# Substitutions in a nanobody designed against GlpE

The target is the thiosulfate sulfurtransferase GlpE from Planctomycetia.

Target sequence: MKTLTADQLKTRQNQGERLTLINTLNEENFEKTKIPGSLNIPLEAADFEKRVEQAIGGKNQPVVVYCASSQCPSSDKAAKKLDEAGFTAVYDFEGGAEQWQEEGGHLATA

Starting nanobody, numbered sequentially along the chain: DVQLQASGGGSVQAGGSLRLSCVASQNDVFDVLAGWYRQVPGSQRERVALILFDSTHYAGSVEGRFTISRDNAKNSIYLQMNNLKPEDSAVYYCRALAGGIYWGQGTQVTVSS

Backbone model:
């Protein structure tokens, strides 16, 4: 798995890449930290890996996981779990919703 | 819009204590990510303490001396600063992520040796 900064994520989006963004927090906290267009699949869900695979269309599709900030371990744990499960293009957006906002992005309400 | 009001700064001798307060104009401002930052002239703001949901995190230079806390009934966060050192002198800012990023006005802390 690889890490992304907010600048790298925005650059890829501006280049037309369709990266599926997954917020790994519970639903309540997702609603407070949602990057527009992202999906919520909580890391603690029993079927986390299956839900991610279904959402992105296969384990070889690119996927970005994130949570609230660089201090939030949820996205790092999620990325490692997906990598170990055979997902081949896993990105951890470590800066999360906080970095997204700091660099001019907007958060949405769910 | 959300407004943050920081207060509690002042002058103190090394070894002393201060408590900073930050009050939000609305409920639920400090639920996700709230923190204290400080800045000396000519430097970038540095994060001193953070509440992420229910967990706390501190810069290594202040760990064991500073304590961040939250009182939702008062829409406030606090920074208890103990055993202050001259290098803690800075303008302190509170900050929150609540659908946007909001900053309080700075409050000056001056620690004399």
């Amino acid at each position: 798995m690889k890490t992304l900064t907010a600048d790298q994520l925005k650059t890829r989006q501006n280049q037309g890449e369709r990266l599926t963004l997954i917020n790994t927090l519970n639903e309540e906290n997702f609603e407070k930290t949602k990057i527009p267009g992202s999906l919520n699949i909580p890391l603690e869900a029993a079927d986390f890996e299956k839900r991610v695979e279904q959402a992105i269309g296969g384990k070889n599709q690119p996927v970005v996981v994130y949570c609230a900030s660089s201090q939030c371990p949820s996205s790092d744990k999620a990325a490692k779990k997906l990598d170990e499960a055979g997902f081949t293009a896993v990105y951890d957006f470590e800066g999360g919703a906080e970095q997204w906002q700091e660099e001019g992005g907007h958060l949405a309400t769910a | 819009d959300v407004q943050l009001q920081a207060s509690g700064g002042g002058s103190v001798q090394a070894g002393g204590s201060l408590r900073l307060s930050c009050v939000a104009s609305q409920n639920d401002v400090f639920d996700v990510l709230a923190g204290w930052y400080r800045q000396v002239p000519g430097s970038q703001r540095e994060r001193v303490a953070l509440i992420l949901f229910d967990s706390t995190h501190y810069a290594g230079s202040v760990e064991g001396r500073f304590t961040i806390s939250r009182d939702n009934a008062k829409n406030s966060i606090y920074l208890q600063m103990n055993n202050l050192k001259p290098e803690d002198s800075a303008v302190y800012y509170c900050r929150a992520l609540a659908g946007g990023i909001y900053w309080g006005q700075g409050t000056q802390v001056t620690v004399s040796s």

All structures and binding effects here are computed rather than measured, so they may be mistaken.

## The CDR loops around the target's Lys32 and Gln71

The first mutant combines V32F in CDR1 with G99E in CDR3, and predicted binding is weaker than for the starting design. Originally, the binder's Val32 rests against the target's Lys32, while Gly99 only grazes the target's Gln101 and Leu107. The mutant has no reliable modelled placement, so the added bulk and the added charge cannot be judged separately.

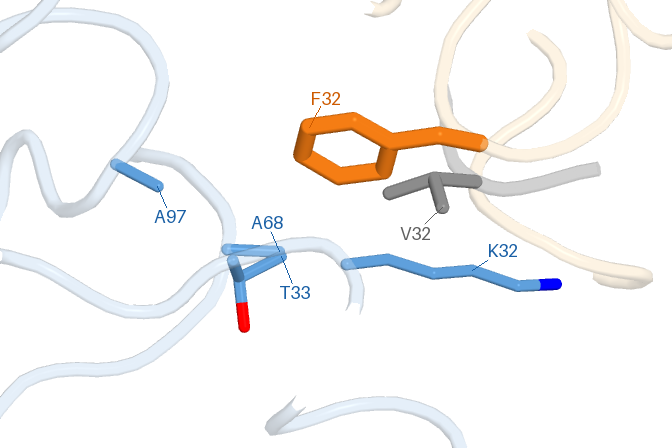
V32F beside target Lys32, Thr33, Ala68 and Ala97, with the old side chain gray, the new one orange and target residues blue. These views use one predicted model apiece and draw its polar contacts as dashes; the text follows the consensus of the predictions, so the two can differ.

Pairing D28G in CDR1 with H57K in CDR2 gives stronger predicted binding. Asp28 has no lasting target contact, whereas Gly28 hydrogen-bonds through its backbone to the target's Lys32. Lys57 keeps the hydrogen bond that histidine makes to the target's Gln71, and the binder's Val32 gains contact with the target's Asn29 and Thr33. Neither substitution can be credited alone, and both carry forward in the running best.

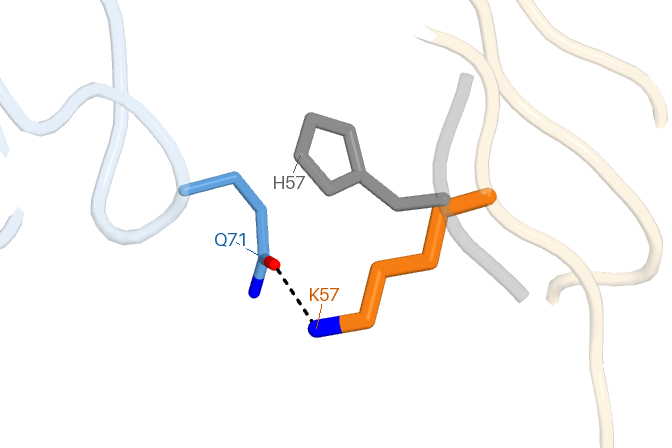
H57K beside target Gln71.

With G28L, predicted binding is weaker. Leucine finds no consistent partner, and the backbone hydrogen bonds from binder positions 28 and 99 to the target's Lys32 both disappear. Glycine may allow a CDR1 shape that is harder to reach with a side chain present, and it stays.

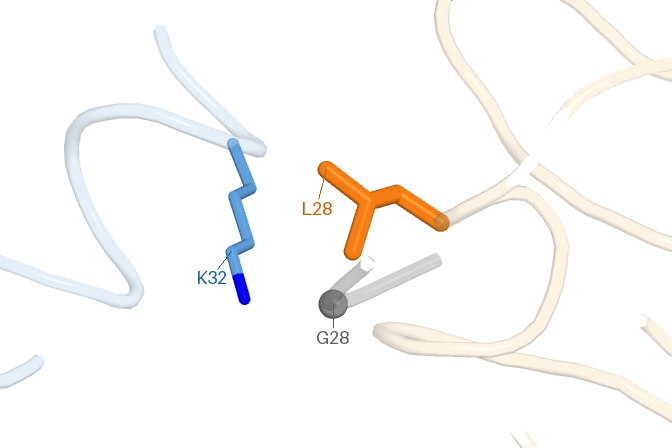
G28L beside target Lys32.

## CDR3 and the target's C-terminal loop

G99R makes predicted binding stronger. Where glycine offers only a backbone hydrogen bond to the target's Lys32, arginine hydrogen-bonds to the backbone of the target's Glu31 and Ala108 and lies along Thr109 and Ala110. Its long side chain ends in hydrogen-bond donors, which plausibly suit exposed carbonyl oxygens. The binder's Gly100 also gains a backbone bond to the target's Gln101, although Gly28 loses its bond to Lys32. Arg99 joins the running best.

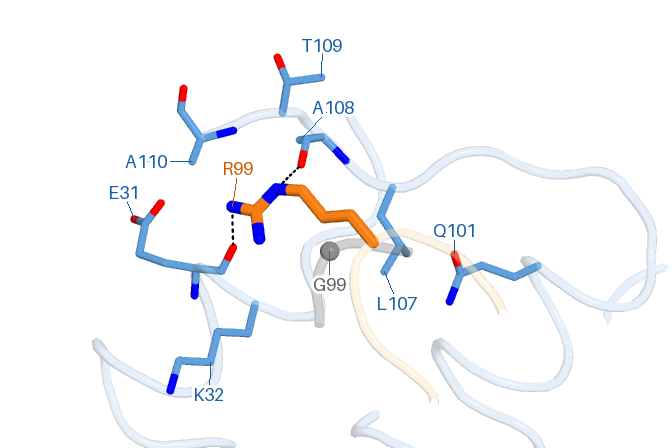
G99R among target Glu31, Lys32, Gln101 and Leu107 through Ala110.

For L97R together with G100Y, predicted binding is much weaker. In the running best, Leu97 leans on the target's Glu98 and Gly100 bonds to its Gln101. The mutant binder moves to a different position, with Arg97 at the target's Gly37 and Leu39 and Tyr100 just brushing its Arg18. The salt bridge from the binder's Asp31 to the target's Lys32 is lost. Either enlarged side chain could be incompatible with the original fit.

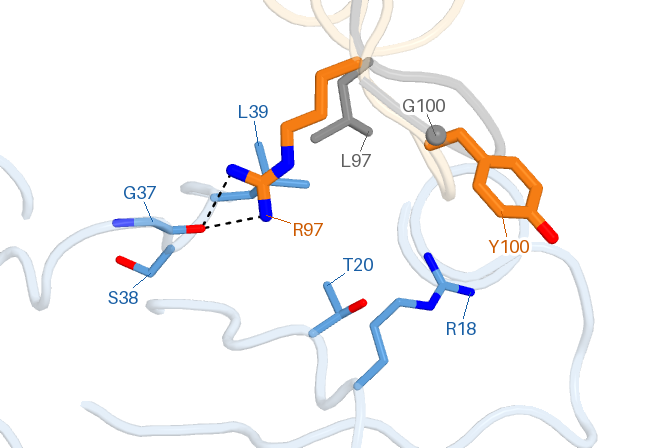
L97R and G100Y near target Arg18, Thr20, Gly37, Ser38 and Leu39, with the old binder laid onto the new pose.

## CDR2 and CDR1 at the target's Gln71 and Lys32

The CDR2 substitution L52Q leaves predicted binding much weaker. Leu52 sits against the target's Gln71 and Cys72, and with glutamine the complex cannot be modelled with confidence. A polar amide may be costly here if it is shielded from water without finding a hydrogen-bond partner.

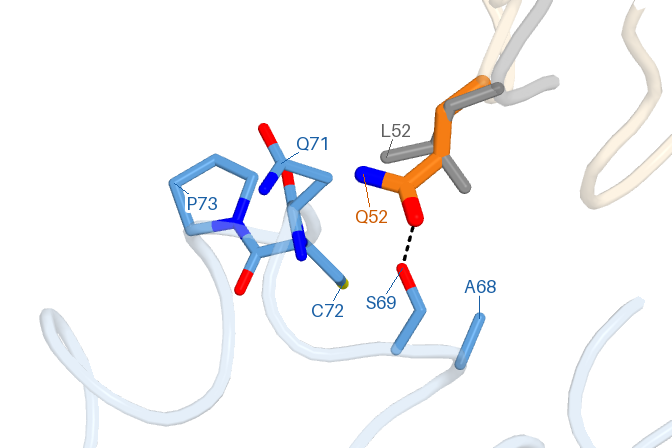
L52Q near target Ala68, Ser69, Gln71, Cys72 and Pro73.

When D31G and L33M are made together in CDR1, predicted binding is much weaker. Gly31 cannot form the salt bridge that aspartate makes with the target's Lys32 and hardly meets that residue. Met33 preserves leucine's contact with the target's Glu98 and adds one with Ser69. The missing charge pair is the likelier cause, but no mutant tests it alone.

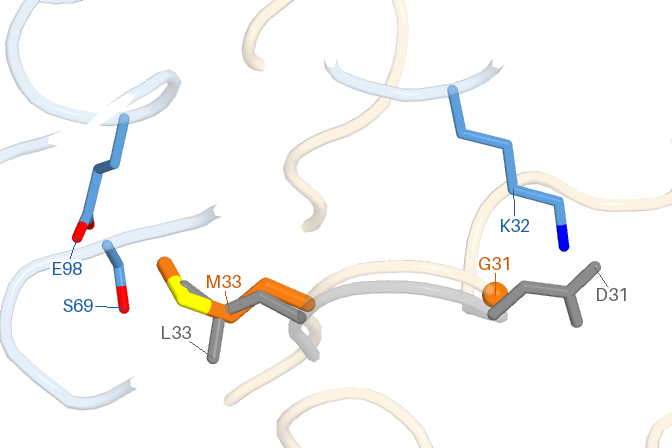
L33M and D31G near target Lys32, Ser69 and Glu98.

K57T yields weaker predicted binding. Lys57 hydrogen-bonds to both the side chain and the backbone of the target's Gln71, whereas threonine makes only glancing contact. Threonine can also donate a hydrogen bond, but it appears too short to deliver one across this gap.

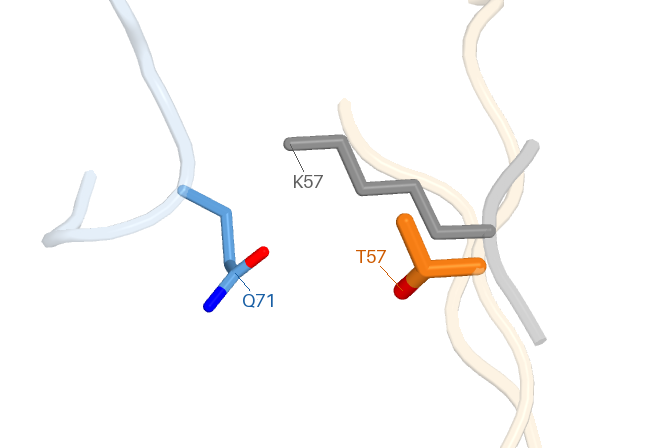
K57T beside target Gln71.

## CDR3 and CDR1 around the target's Gln101 and Lys32

With R99M, predicted binding is much weaker. Arginine's bonds to the backbone of the target's Glu31 and Ala108 give way to a complex with no dependable arrangement. Methionine is long and flexible but lacks both the charge and the hydrogen-bond donors, which suggests that reach alone is insufficient.

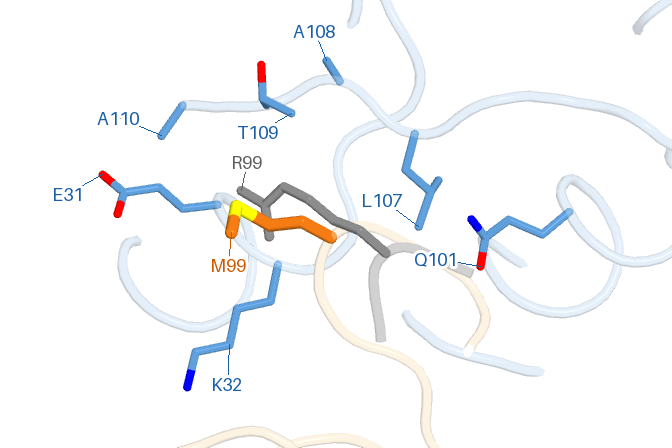
R99M among target Glu31, Lys32, Gln101 and Leu107 through Ala110.

G100D results in weaker predicted binding. Glycine's backbone hydrogen bond to the target's Gln101 is reduced to a marginal contact. The neighboring Arg99 takes up a backbone bond to Gln101 but loses its hold on the target's Glu31. Aspartate may distort the loop, or its charge may be unwelcome near the target's acidic Glu98 and Glu102.

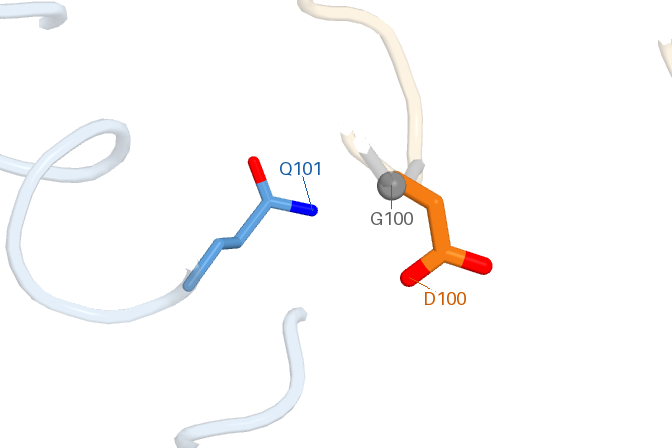
G100D beside target Gln101.

After V32D, predicted binding is much weaker. The binder's Val32 nestles against the target's Lys32 and Thr33, and the aspartate mutant settles into no convincing position. A nearby lysine might seem to invite an acid, but this site probably presents the nonpolar stem of the lysine rather than its charged tip.

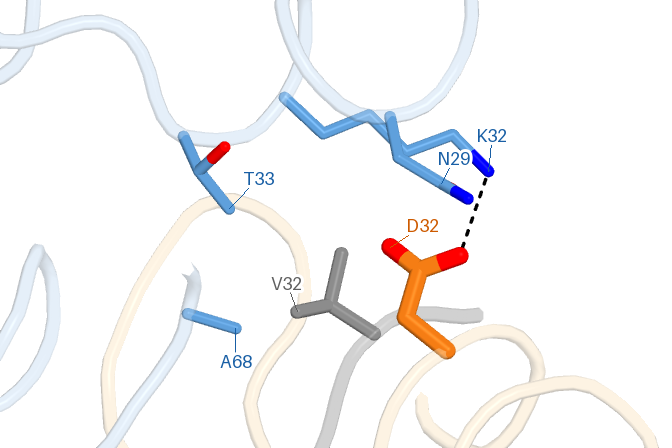
V32D near target Asn29, Lys32, Thr33 and Ala68.

The R99S mutant has weaker predicted binding. Serine gives up arginine's contacts with the target's Glu31 and C-terminal loop. Its backbone bonds to the target's Gln101, while the binder's Gly100 loses its own bond there. Together with R99M, this suggests that position 99 benefits from length and a charged, hydrogen-bonding tip combined. The contacts do not explain why serine costs less than methionine.

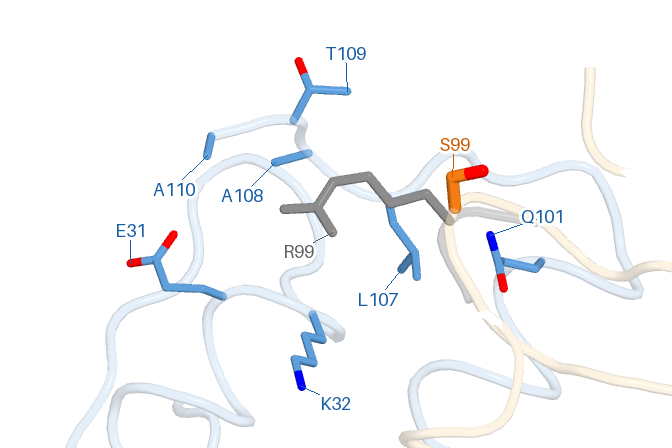
R99S among target Glu31, Lys32, Gln101 and Leu107 through Ala110.

Combining V32S with G100I makes predicted binding much weaker. Serine removes nonpolar surface that faces the target's Lys32 and Thr33, and isoleucine adds branched bulk where glycine bonds to its Gln101. The modelled placement becomes uncertain. Both positions also fare poorly with aspartate alone, so either substitution could be responsible.

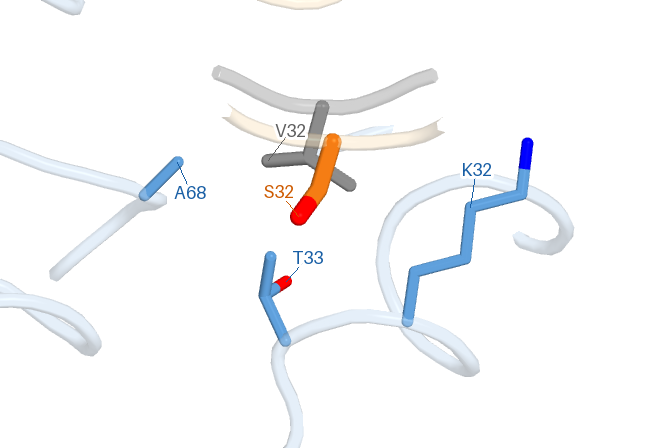
V32S near target Lys32, Thr33 and Ala68.

A98F gives stronger predicted binding. Alanine contributes a backbone hydrogen bond to the target's Gln101, whereas phenylalanine lies against its Lys32, and an aromatic ring is a good match for lysine's hydrocarbon stem. The binder's Val32 also gains contact with the target's Asn29, and Leu97 with Ala68. These gains apparently outweigh the loss of several hydrogen bonds, including that of Arg99 to the target's Glu31, and the approach of the binder's Asp31 to the like-charged target Glu28. Phe98 is carried into the running best.

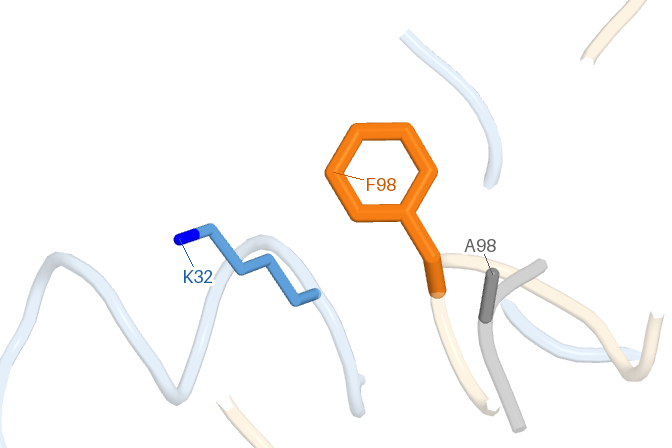
A98F beside target Lys32.

## CDR2 and CDR3 along the target's Ala68 to Cys72 loop

With K57F, predicted binding is essentially unchanged. The ring rests on the target's Gln71 in place of lysine's hydrogen bond, and the binder's Arg99 gains a salt bridge to the target's Glu31. Taken with K57T, this suggests that reaching Gln71 matters more than the type of contact. The running best keeps Lys57.

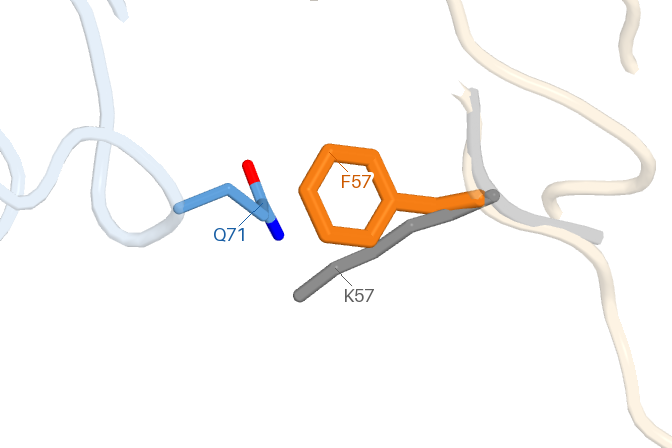
K57F beside target Gln71.

L97S leads to much weaker predicted binding. Leucine spans the target's Ala68 and Glu98, and serine trades these contacts for a hydrogen bond to its Gln101. The binder's Asp31 also loses its salt bridge to the target's Lys32. Leucine's nonpolar bulk therefore seems to help seat CDR1 as well as CDR3.

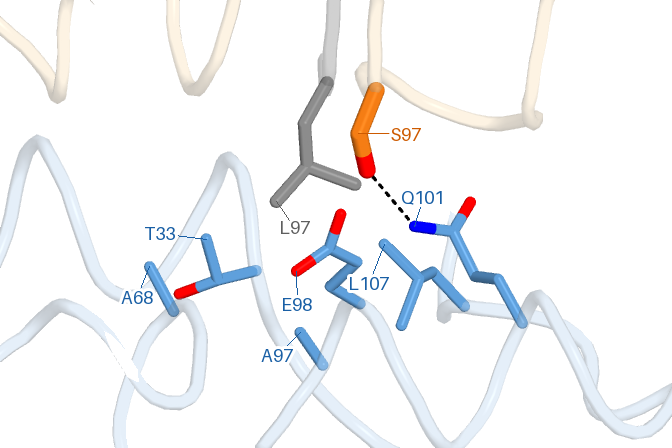
L97S near target Thr33, Ala68, Ala97, Glu98, Gln101 and Leu107.

For L52A, predicted binding is about the same. Alanine still meets the target's Gln71 but no longer reaches Cys72. Meanwhile the binder's Leu50 gains contact with Gln71 and Phe53 with the target's Ala68, which may compensate. Set beside L52Q, this suggests that polarity matters more than size at this position. Leu52 is retained.

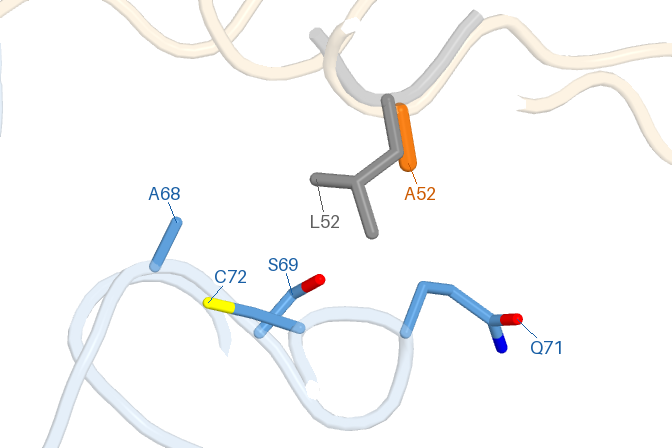
L52A near target Ala68, Ser69, Gln71 and Cys72.

## What the GlpE surface favors

The best design overall carries D28G, H57K, A98F and G99R. Its predicted binding is much stronger than that of the starting nanobody, and its modelled interface is moderately confident.

Final sequence: DVQLQASGGGSVQAGGSLRLSCVASQNGVFDVLAGWYRQVPGSQRERVALILFDSTKYAGSVEGRFTISRDNAKNSIYLQMNNLKPEDSAVYYCRALFRGIYWGQGTQVTVSS

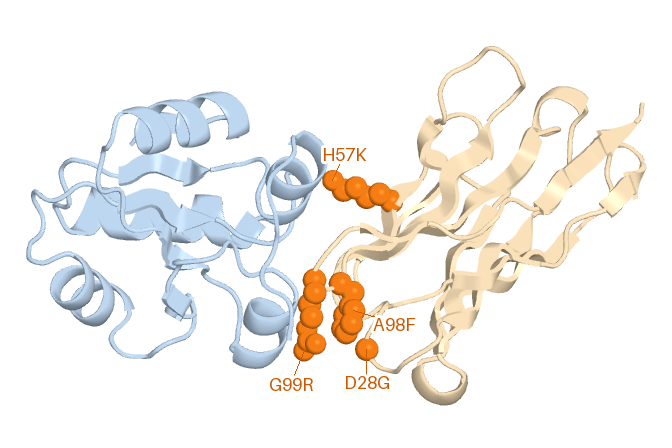
The whole final complex, with the target pale blue, the binder pale orange and the side chains that differ from the start as orange spheres.

The predictions favor a binder that surrounds the target's Lys32, with an acid at position 31 for its charge, and valine at 32 and an aromatic ring at 98 against its side chain. Position 99 does best with arginine, which in the final model meets the target's Lys32 and Ala110. Leucine is favored at 97, between the target's Ala68 and Glu98. Near the target's Gln71, position 52 accepts a large or small nonpolar residue, and position 57 needs enough reach, which lysine or phenylalanine supplies. Glycine is preferred at 28 and 100.

Other binder residues support the final interface but are never varied alone. Arg95 forms salt bridges with the target's Glu98 and Glu102, Leu33 contacts Glu98, Ile101 contacts Gln101 and Glu102, and Phe53 covers Leu25, Asn29 and Cys72.

The predictions argue against polar replacements at binder positions 32, 52 and 97, a short side chain at 57, uncharged replacements for Arg99, leucine at 28 and aspartate at 100. Removing the acid at 31 also looks risky, although that evidence comes from a paired substitution.